# A nanobody against the CNP1-like family protein from Azoarcus

Target sequence, possibly a single domain of the protein: MVGAVSQALAVGPLDDRRENTLNVDPEDEIWKEQGYEMPGAPDPANYVGFFVNATATSQFFVDRSHLSVGEDGIVRYVLVVRSPSGAESVTFEGIRCDTRERRLYASWHAQGGWAPLKNSSWQLMGQSAYNRPRAALAEDYFCDGNAPPRDKKAALLRLEGGAEYTDPRKRMP

Starting nanobody (VHH, 113 residues): QVQLQESGGGLVQAGGSLRLSCAASGNISSTNPMGWYRQAPGKEREFVAAIFWKDRTKYADSVKGRFTISRDNAKNTVYLQMNSLKPEDTAVYYCASLGAPYWGQGTQVTVSS

Predicted complex (target, then binder):
Amino acid sequence: MVGAVSQALAVGPLDDRRENTLNVDPEDEIWKEQGYEMPGAPDPANYVGFFVNATATSQFFVDRSHLSVGEDGIVRYVLVVRSPSGAESVTFEGIRCDTRERRLYASWHAQGGWAPLKNSSWQLMGQSAYNRPRAALAEDYFCDGNAPPRDKKAALLRLEGGAEYTDPRKRMP
Amino acid sequence: QVQLQESGGGLVQAGGSLRLSCAASGNISSTNPMGWYRQAPGKEREFVAAIFWKDRTKYADSVKGRFTISRDNAKNTVYLQMNSLKPEDTAVYYCASLGAPYWGQGTQVTVSS
Repeated sequence: MVGAVSQALAVGPLDDRRENTLNVDPEDEIWKEQGYEMPGAPDPANYVGFFVNATATSQFFVDRSHLSVGEDGIVRYVLVVRSPSGAESVTFEGIRCDTRERRLYASWHAQGGWAPLKNSSWQLMGQSAYNRPRAALAEDYFCDGNAPPRDKKAALLRLEGGAEYTDPRKRMP
Repeated sequence: QVQLQESGGGLVQAGGSLRLSCAASGNISSTNPMGWYRQAPGKEREFVAAIFWKDRTKYADSVKGRFTISRDNAKNTVYLQMNSLKPEDTAVYYCASLGAPYWGQGTQVTVSS
């Protein structure tokens, strides 16, 4: 036994710190977000439309070329929100299924590319119009209760059901 | 290529029940998000119900508690069970795949008082 190595207990500050936070839900103790790579540029040829709710006037897409499921269980994706006027909001985001939180990593700008958010953090999905497409992605597509999809293939099957490509011209009139 | 064929429409008295079917053929999987929409004469097409992978469901408020969407993956078929029908439910009902949107041709439902 490396019980003498629990002289690593001598690393006591770490142990004391963890014990000191026992009454707090210590994300440090169980889960930590892994590193991720910034995606390439959004590619409209790879946009997959998805249903959000009956009253939405915007169109919503995920760029399937930039969808991943990390070893940390985070589903990372590029979301495109297109308003009725044609203006687009394009963001690189993550969803954590076990907490139903979302994180905005970066926004896309046509002239500057991806602009990372300096103080990006995980936030619960509220009832706002901003959160509705993100909540729909979690509730109706990616998450199985608290479990993320196993991998990108599973996430895509849940999102588009194995169809090869959504042609915008085949949209409901 | 995906084809959707609705069936089961018809004339029914208020308070009655009707079951719509949507048979899917072609390159579509049992995880495909599917939905029902309806369009009454002179009105815009409106959402009725959706079913997602693992049979999660959503409903329009006007039909919640009366209509049930379901799926039989062995038959590649989606159903809409419509109970407690009202004259206001009279419409052409369309089956759709969501995400990779394909549409059926519709089936008429008429609810008489």

## The site

The site on the CNP1-like protein includes an acidic patch (E139, D140 and D144, around Y141), a largely hydrophobic segment from G49 to A54, and a stretch from L157 to Y165. Nanobody CDR2 faces the acidic patch, CDR1 lies near target G161, and nanobody F47 and L98 both rest against target F51. Numbering runs sequentially along each chain and follows no antibody scheme.

Every structure here is a prediction, and all statements about binding are inferred from those predictions without any measurement. Each candidate is built from, and compared with, the best design so far, called the reference. Replacements are always in the nanobody.

## CDR2 and the neighbouring loops

P33F/F52L is predicted to weaken binding greatly. In the reference, nanobody P33 only skims target Y141 and R158 to G161, while nanobody F52 rests against target D140 and Y141. The candidate cannot be placed reliably on the target. Added bulk at 33 or the loss of the ring at 52 could be responsible, and the pair does not separate them.

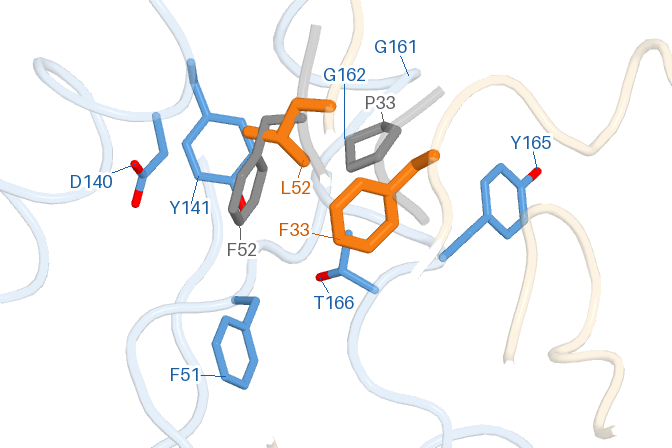
P33F/F52L near target F51, D140, Y141 and G161, with old side chains in gray, new ones in orange and target residues in blue. Dashes in these pictures mark polar contacts in a single prediction; only those that persist from model to model count as bonds in the text.

For P33S/K54S, the predicted effect is strongly negative. Nanobody K54 forms a salt bridge with target D144 that a short, neutral serine cannot reproduce, and serine at 33 lacks proline's restraint on the backbone. Either loss might explain why no dependable binding mode emerges.

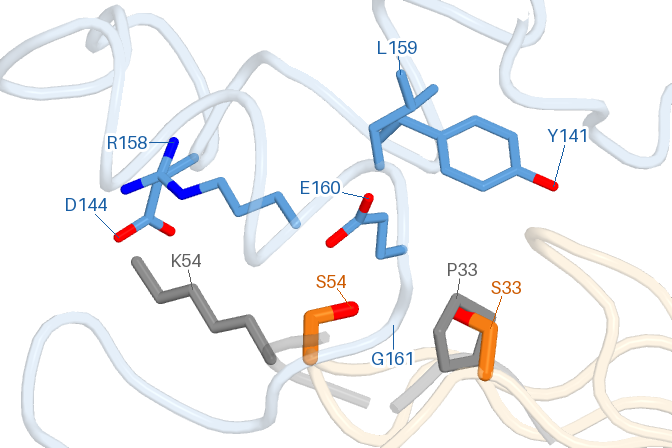
P33S/K54S beside target Y141, D144 and R158 to G161.

F52I alone is computed to be highly unfavorable, and the docking becomes uncertain. Isoleucine is still hydrophobic, but its branched shape is a poor copy of the flat ring that lies against target D140 and Y141. Hydrophobicity by itself therefore seems insufficient here.

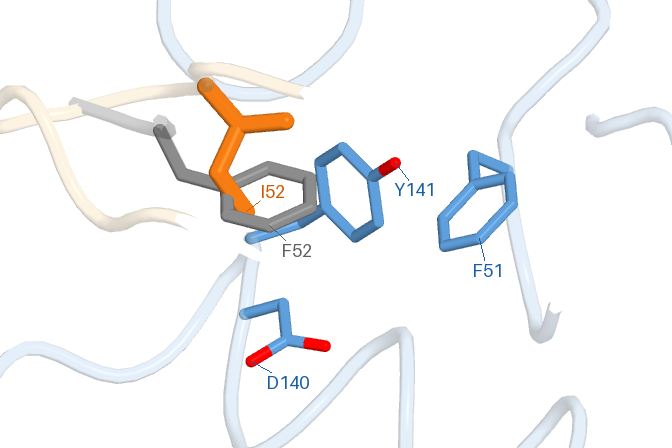
F52I beside target F51, D140 and Y141.

N27Q/G99Y is predicted to weaken binding sharply. Both original residues make only glancing contact, nanobody N27 with target G162 to E164 and nanobody G99 with target V48 and G49. The candidate has no reliable placement. Glycine to tyrosine is the more drastic change and could crowd the interface, though a contribution from Q27 cannot be excluded.

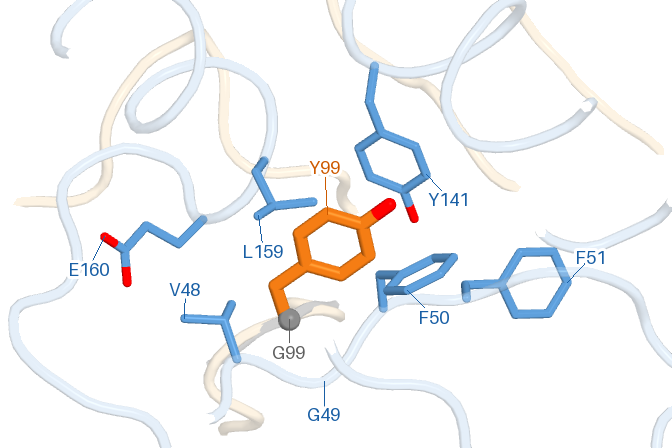
G99Y overlaid on the reference pose, near target V48 to F51, Y141 and L159.

The predicted effect of F52N is also strongly negative. A small polar amide replaces the broad surface that meets target D140 and Y141, and the model no longer settles on a convincing complex. Any hydrogen bonding that asparagine offers apparently fails to make up for the ring.

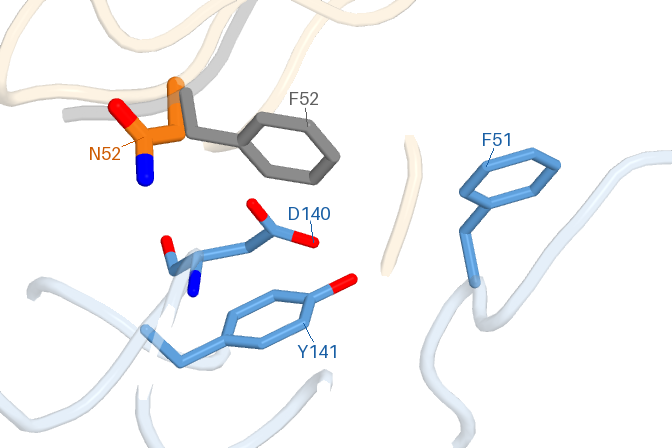
F52N overlaid on the reference pose, with target F51, D140 and Y141.

F52Y is computed to be very unfavorable, although it adds only a hydroxyl. With no trustworthy pose, the cause is a matter of inference. The space beside target D140 and Y141 may be too tight for the extra oxygen, or may bury it without a partner.

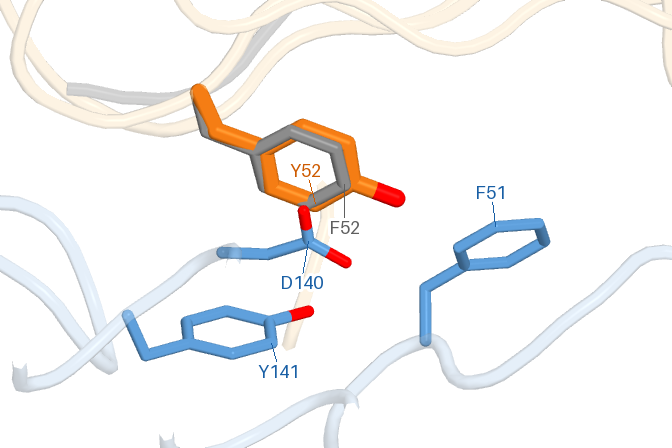
F52Y overlaid on the reference pose, next to target F51, D140 and Y141.

W53Y is predicted to weaken binding by a wide margin. Nanobody W53 lies against target Y141, D144 and R158 and hydrogen bonds to the backbone of Y141. Tyrosine has a smaller ring system and holds its donor group elsewhere, so it probably cannot do both jobs. The candidate's position on the target is unresolved.

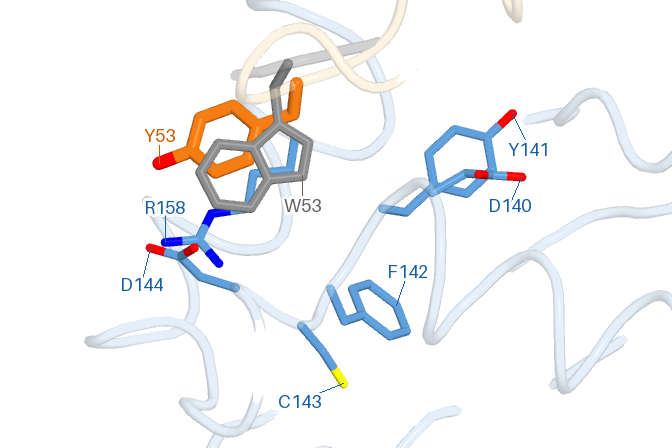
W53Y overlaid on the reference pose, among target D140 to D144 and R158.

For P33D, the predicted effect is heavily negative, again without a dependable pose. The light contacts of nanobody P33 do little to explain this. Proline may hold CDR1 in shape, and aspartate would also bring a negative charge close to hydrophobic L159 and acidic E160 on the target.

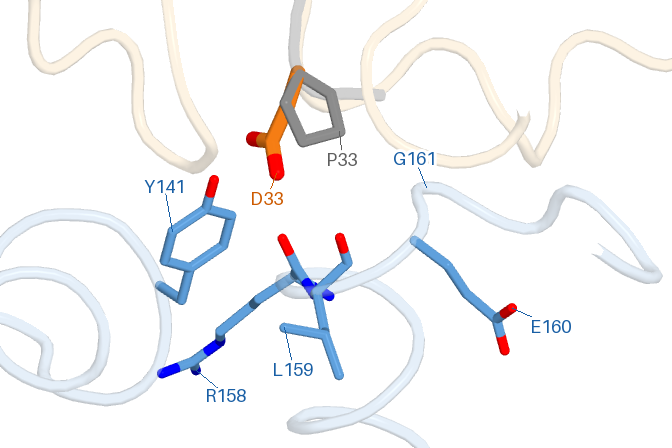
P33D overlaid on the reference pose, facing target Y141 and R158 to G161.

## CDR1, CDR3 and the surface around target Y165

N32L is predicted to strengthen binding. Nanobody N32 rests against target G161, and leucine keeps that contact while also reaching Y165. Other contacts appear too: nanobody S29 meets target G161, P33 settles against L159, and Y102 meets Y165. A nonpolar side chain plausibly suits the exposed glycine backbone and tyrosine ring better than an amide does, letting the surrounding loops sit closer. This candidate becomes the reference.

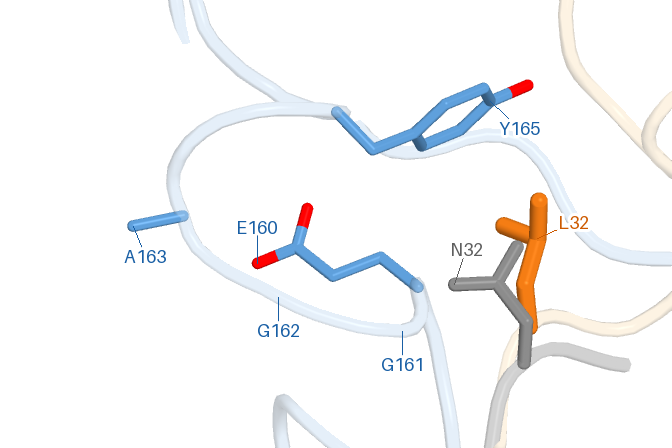
N32L beside target E160 to A163 and Y165.

G99F is computed to be strongly unfavorable. Nanobody G99 just grazes target G49 and F50, and with phenylalanine there the complex cannot be modelled with confidence. This single replacement suggests that the position has little room for a ring, or that CDR3 needs the backbone freedom of glycine. The same reasoning would fit the earlier tyrosine.

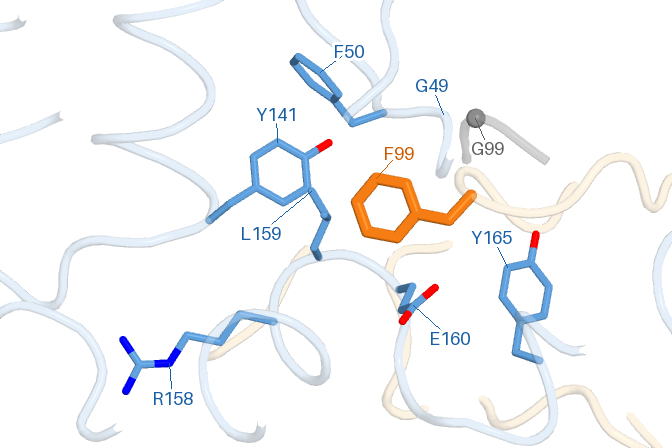
G99F overlaid on the reference pose, near target G49, F50, Y141 and L159.

For A100T/Y102F, the predicted effect is positive. At nanobody position 100, a faint contact with target Y165 gives way to an equally faint one with G49. Nanobody Y102 lies against target Y165 and K170, whereas F102 only brushes Y165. Meanwhile nanobody L32 gains contact with target E160.

The edited residues' own contacts do not explain the improvement. A small adjustment that seats CDR1 better is possible, but neither replacement can be credited alone. Both are carried forward with L32 in the new reference.

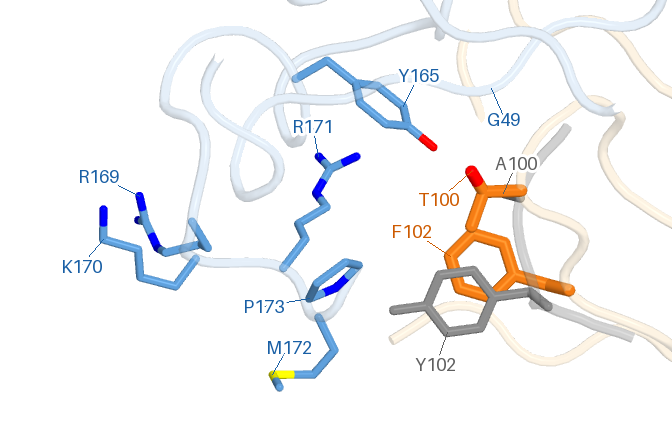
A100T/Y102F with target G49, Y165 and R169 to P173.

## The acidic patch and the flanking contacts

R56V/T100K is predicted to weaken binding substantially. Nanobody R56 forms salt bridges with target E139 and D140, while valine is uncharged and scarcely reaches D140. Nanobody K100 makes only slight contact with target G49 and E160. The pose shifts, and nanobody K58 no longer lies as closely against target D140. Lost charge pairing is a likely cause, although the lysine at 100 may contribute.

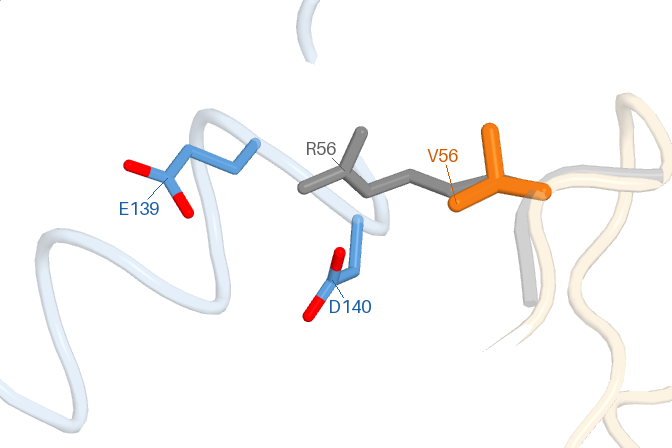
R56V opposite target E139 and D140.

T31D/L32W is computed to be very unfavorable and yields no credible pose. In the reference, nanobody T31 touches target L157 and hydrogen bonds to its backbone, while nanobody L32 fits against target E160, G161 and Y165. Aspartate could disrupt the hydrogen bond, and tryptophan could overfill the space that leucine occupies. Their effects cannot be told apart.

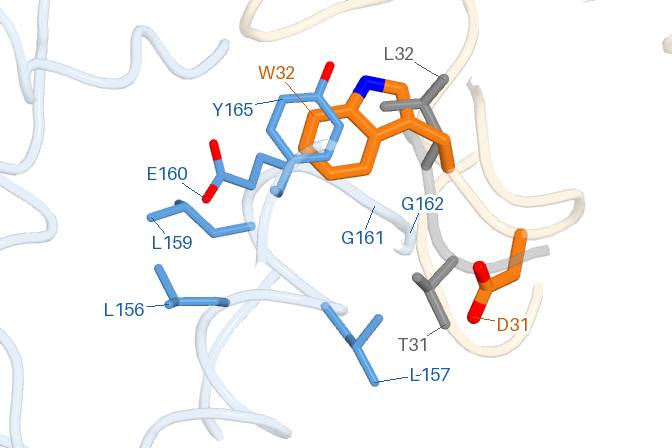
T31D/L32W overlaid on the reference pose, near target L157, E160, G161 and Y165.

The predicted effect of F52L/K58N is strongly negative. Nanobody L52 retains the contacts of phenylalanine with target F51 and D140 but loses Y141. Nanobody N58 gives up lysine's salt bridge with target D140 and lies against F51 instead.

The nanobody shifts, so that its W53 loses the hydrogen bond to the target Y141 backbone and its L32 leaves target E160. New contacts form (nanobody R45 with target P173, A50 with F51, and W53 with C143), but they evidently do not compensate. Either replacement could drive the rearrangement.

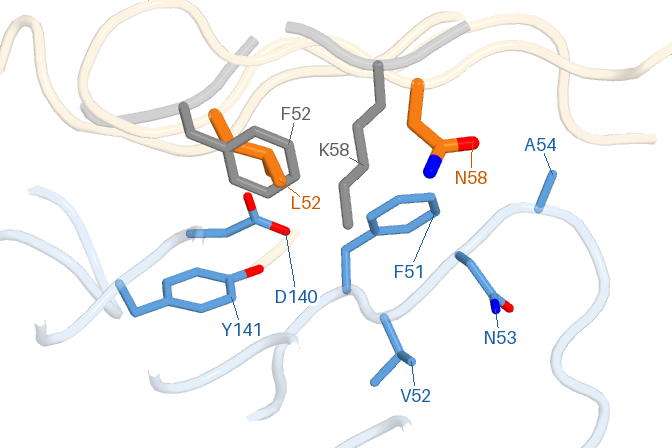
F52L/K58N with target F51 to A54, D140 and Y141.

F52Y, now made on the reference carrying N32L/A100T/Y102F, is again predicted to weaken binding greatly. Nanobody F52 here sits among target F51, D140 and Y141, and the tyrosine version cannot be docked reliably. The same result in two backgrounds supports the idea of a snug space that does not accept a hydroxyl.

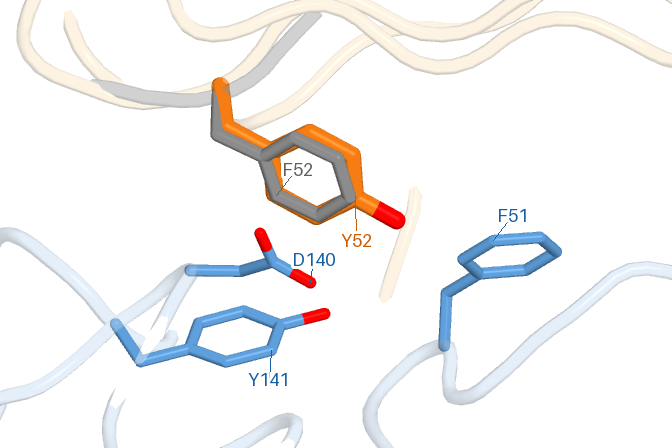
F52Y overlaid on the reference pose, among target F51, D140 and Y141.

R56H/G99Y is computed to be highly unfavorable, with no well-defined binding mode. Histidine is shorter than arginine and mostly neutral, so it is unlikely to preserve the salt bridges to target E139 and D140. Tyrosine at 99 puts a ring where glycine only skirts target G49 to F51. That echoes G99F, though either change could account for this result.

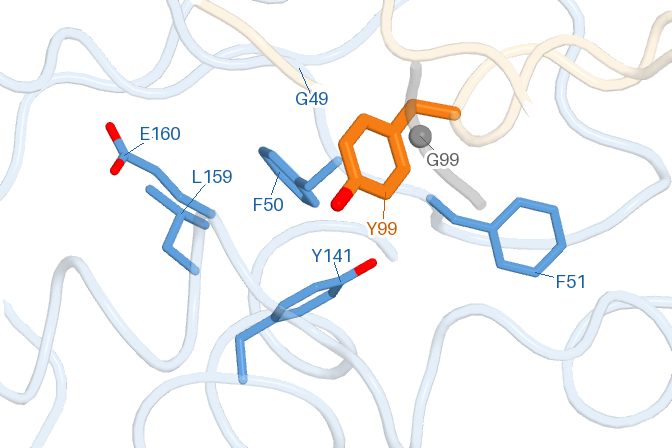
G99Y near target G49 to F51, Y141, L159 and E160.

## The whole interface

The best design overall carries N32L/A100T/Y102F. It is predicted to bind more strongly than the starting nanobody, and its modelled interface is of moderate confidence.

Final nanobody sequence: QVQLQESGGGLVQAGGSLRLSCAASGNISSTLPMGWYRQAPGKEREFVAAIFWKDRTKYADSVKGRFTISRDNAKNTVYLQMNSLKPEDTAVYYCASLGTPFWGQGTQVTVSS

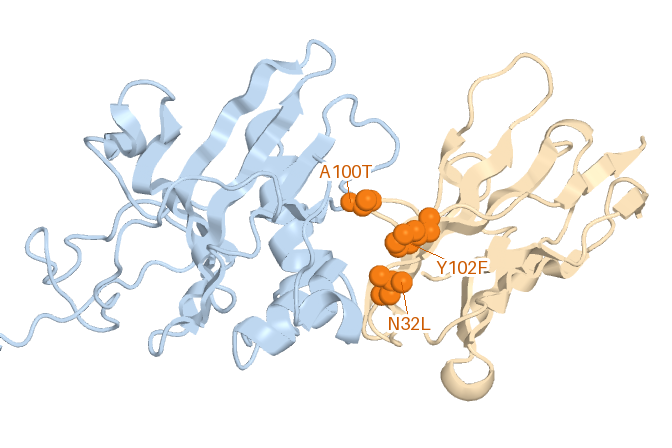
The final complex, with the target in pale blue, the nanobody in pale orange and side chains that differ from the start as orange spheres.

The predictions favor a CDR2 that combines closely fitted aromatics with positive charge. Nanobody position 52 prefers phenylalanine against target F51, D140 and Y141, since isoleucine, asparagine and tyrosine each fare much worse. Position 53 prefers tryptophan to tyrosine, lying against target Y141, D144 and R158 and hydrogen bonding to the backbone of D140 and Y141. Around these rings, nanobody K54 pairs with target D144, R56 with E139 and D140, and K58 with D140. Keeping these long, basic side chains looks advisable, although each is replaced only alongside another change.

In CDR1, the predictions favor leucine at 32, against target E160, G161 and Y165, with P33 beside target L159 and T31 bonded to the L157 backbone. Nanobody F47 and L98 supply hydrophobic cover for target F51, though neither is varied. In CDR3, G99 is best retained, and T100 and F102 are favored as a pair. The changes to avoid are an aromatic ring at 99, aspartate at 33, even conservative replacements of F52 or W53, and probably any loss of positive charge facing the acidic patch.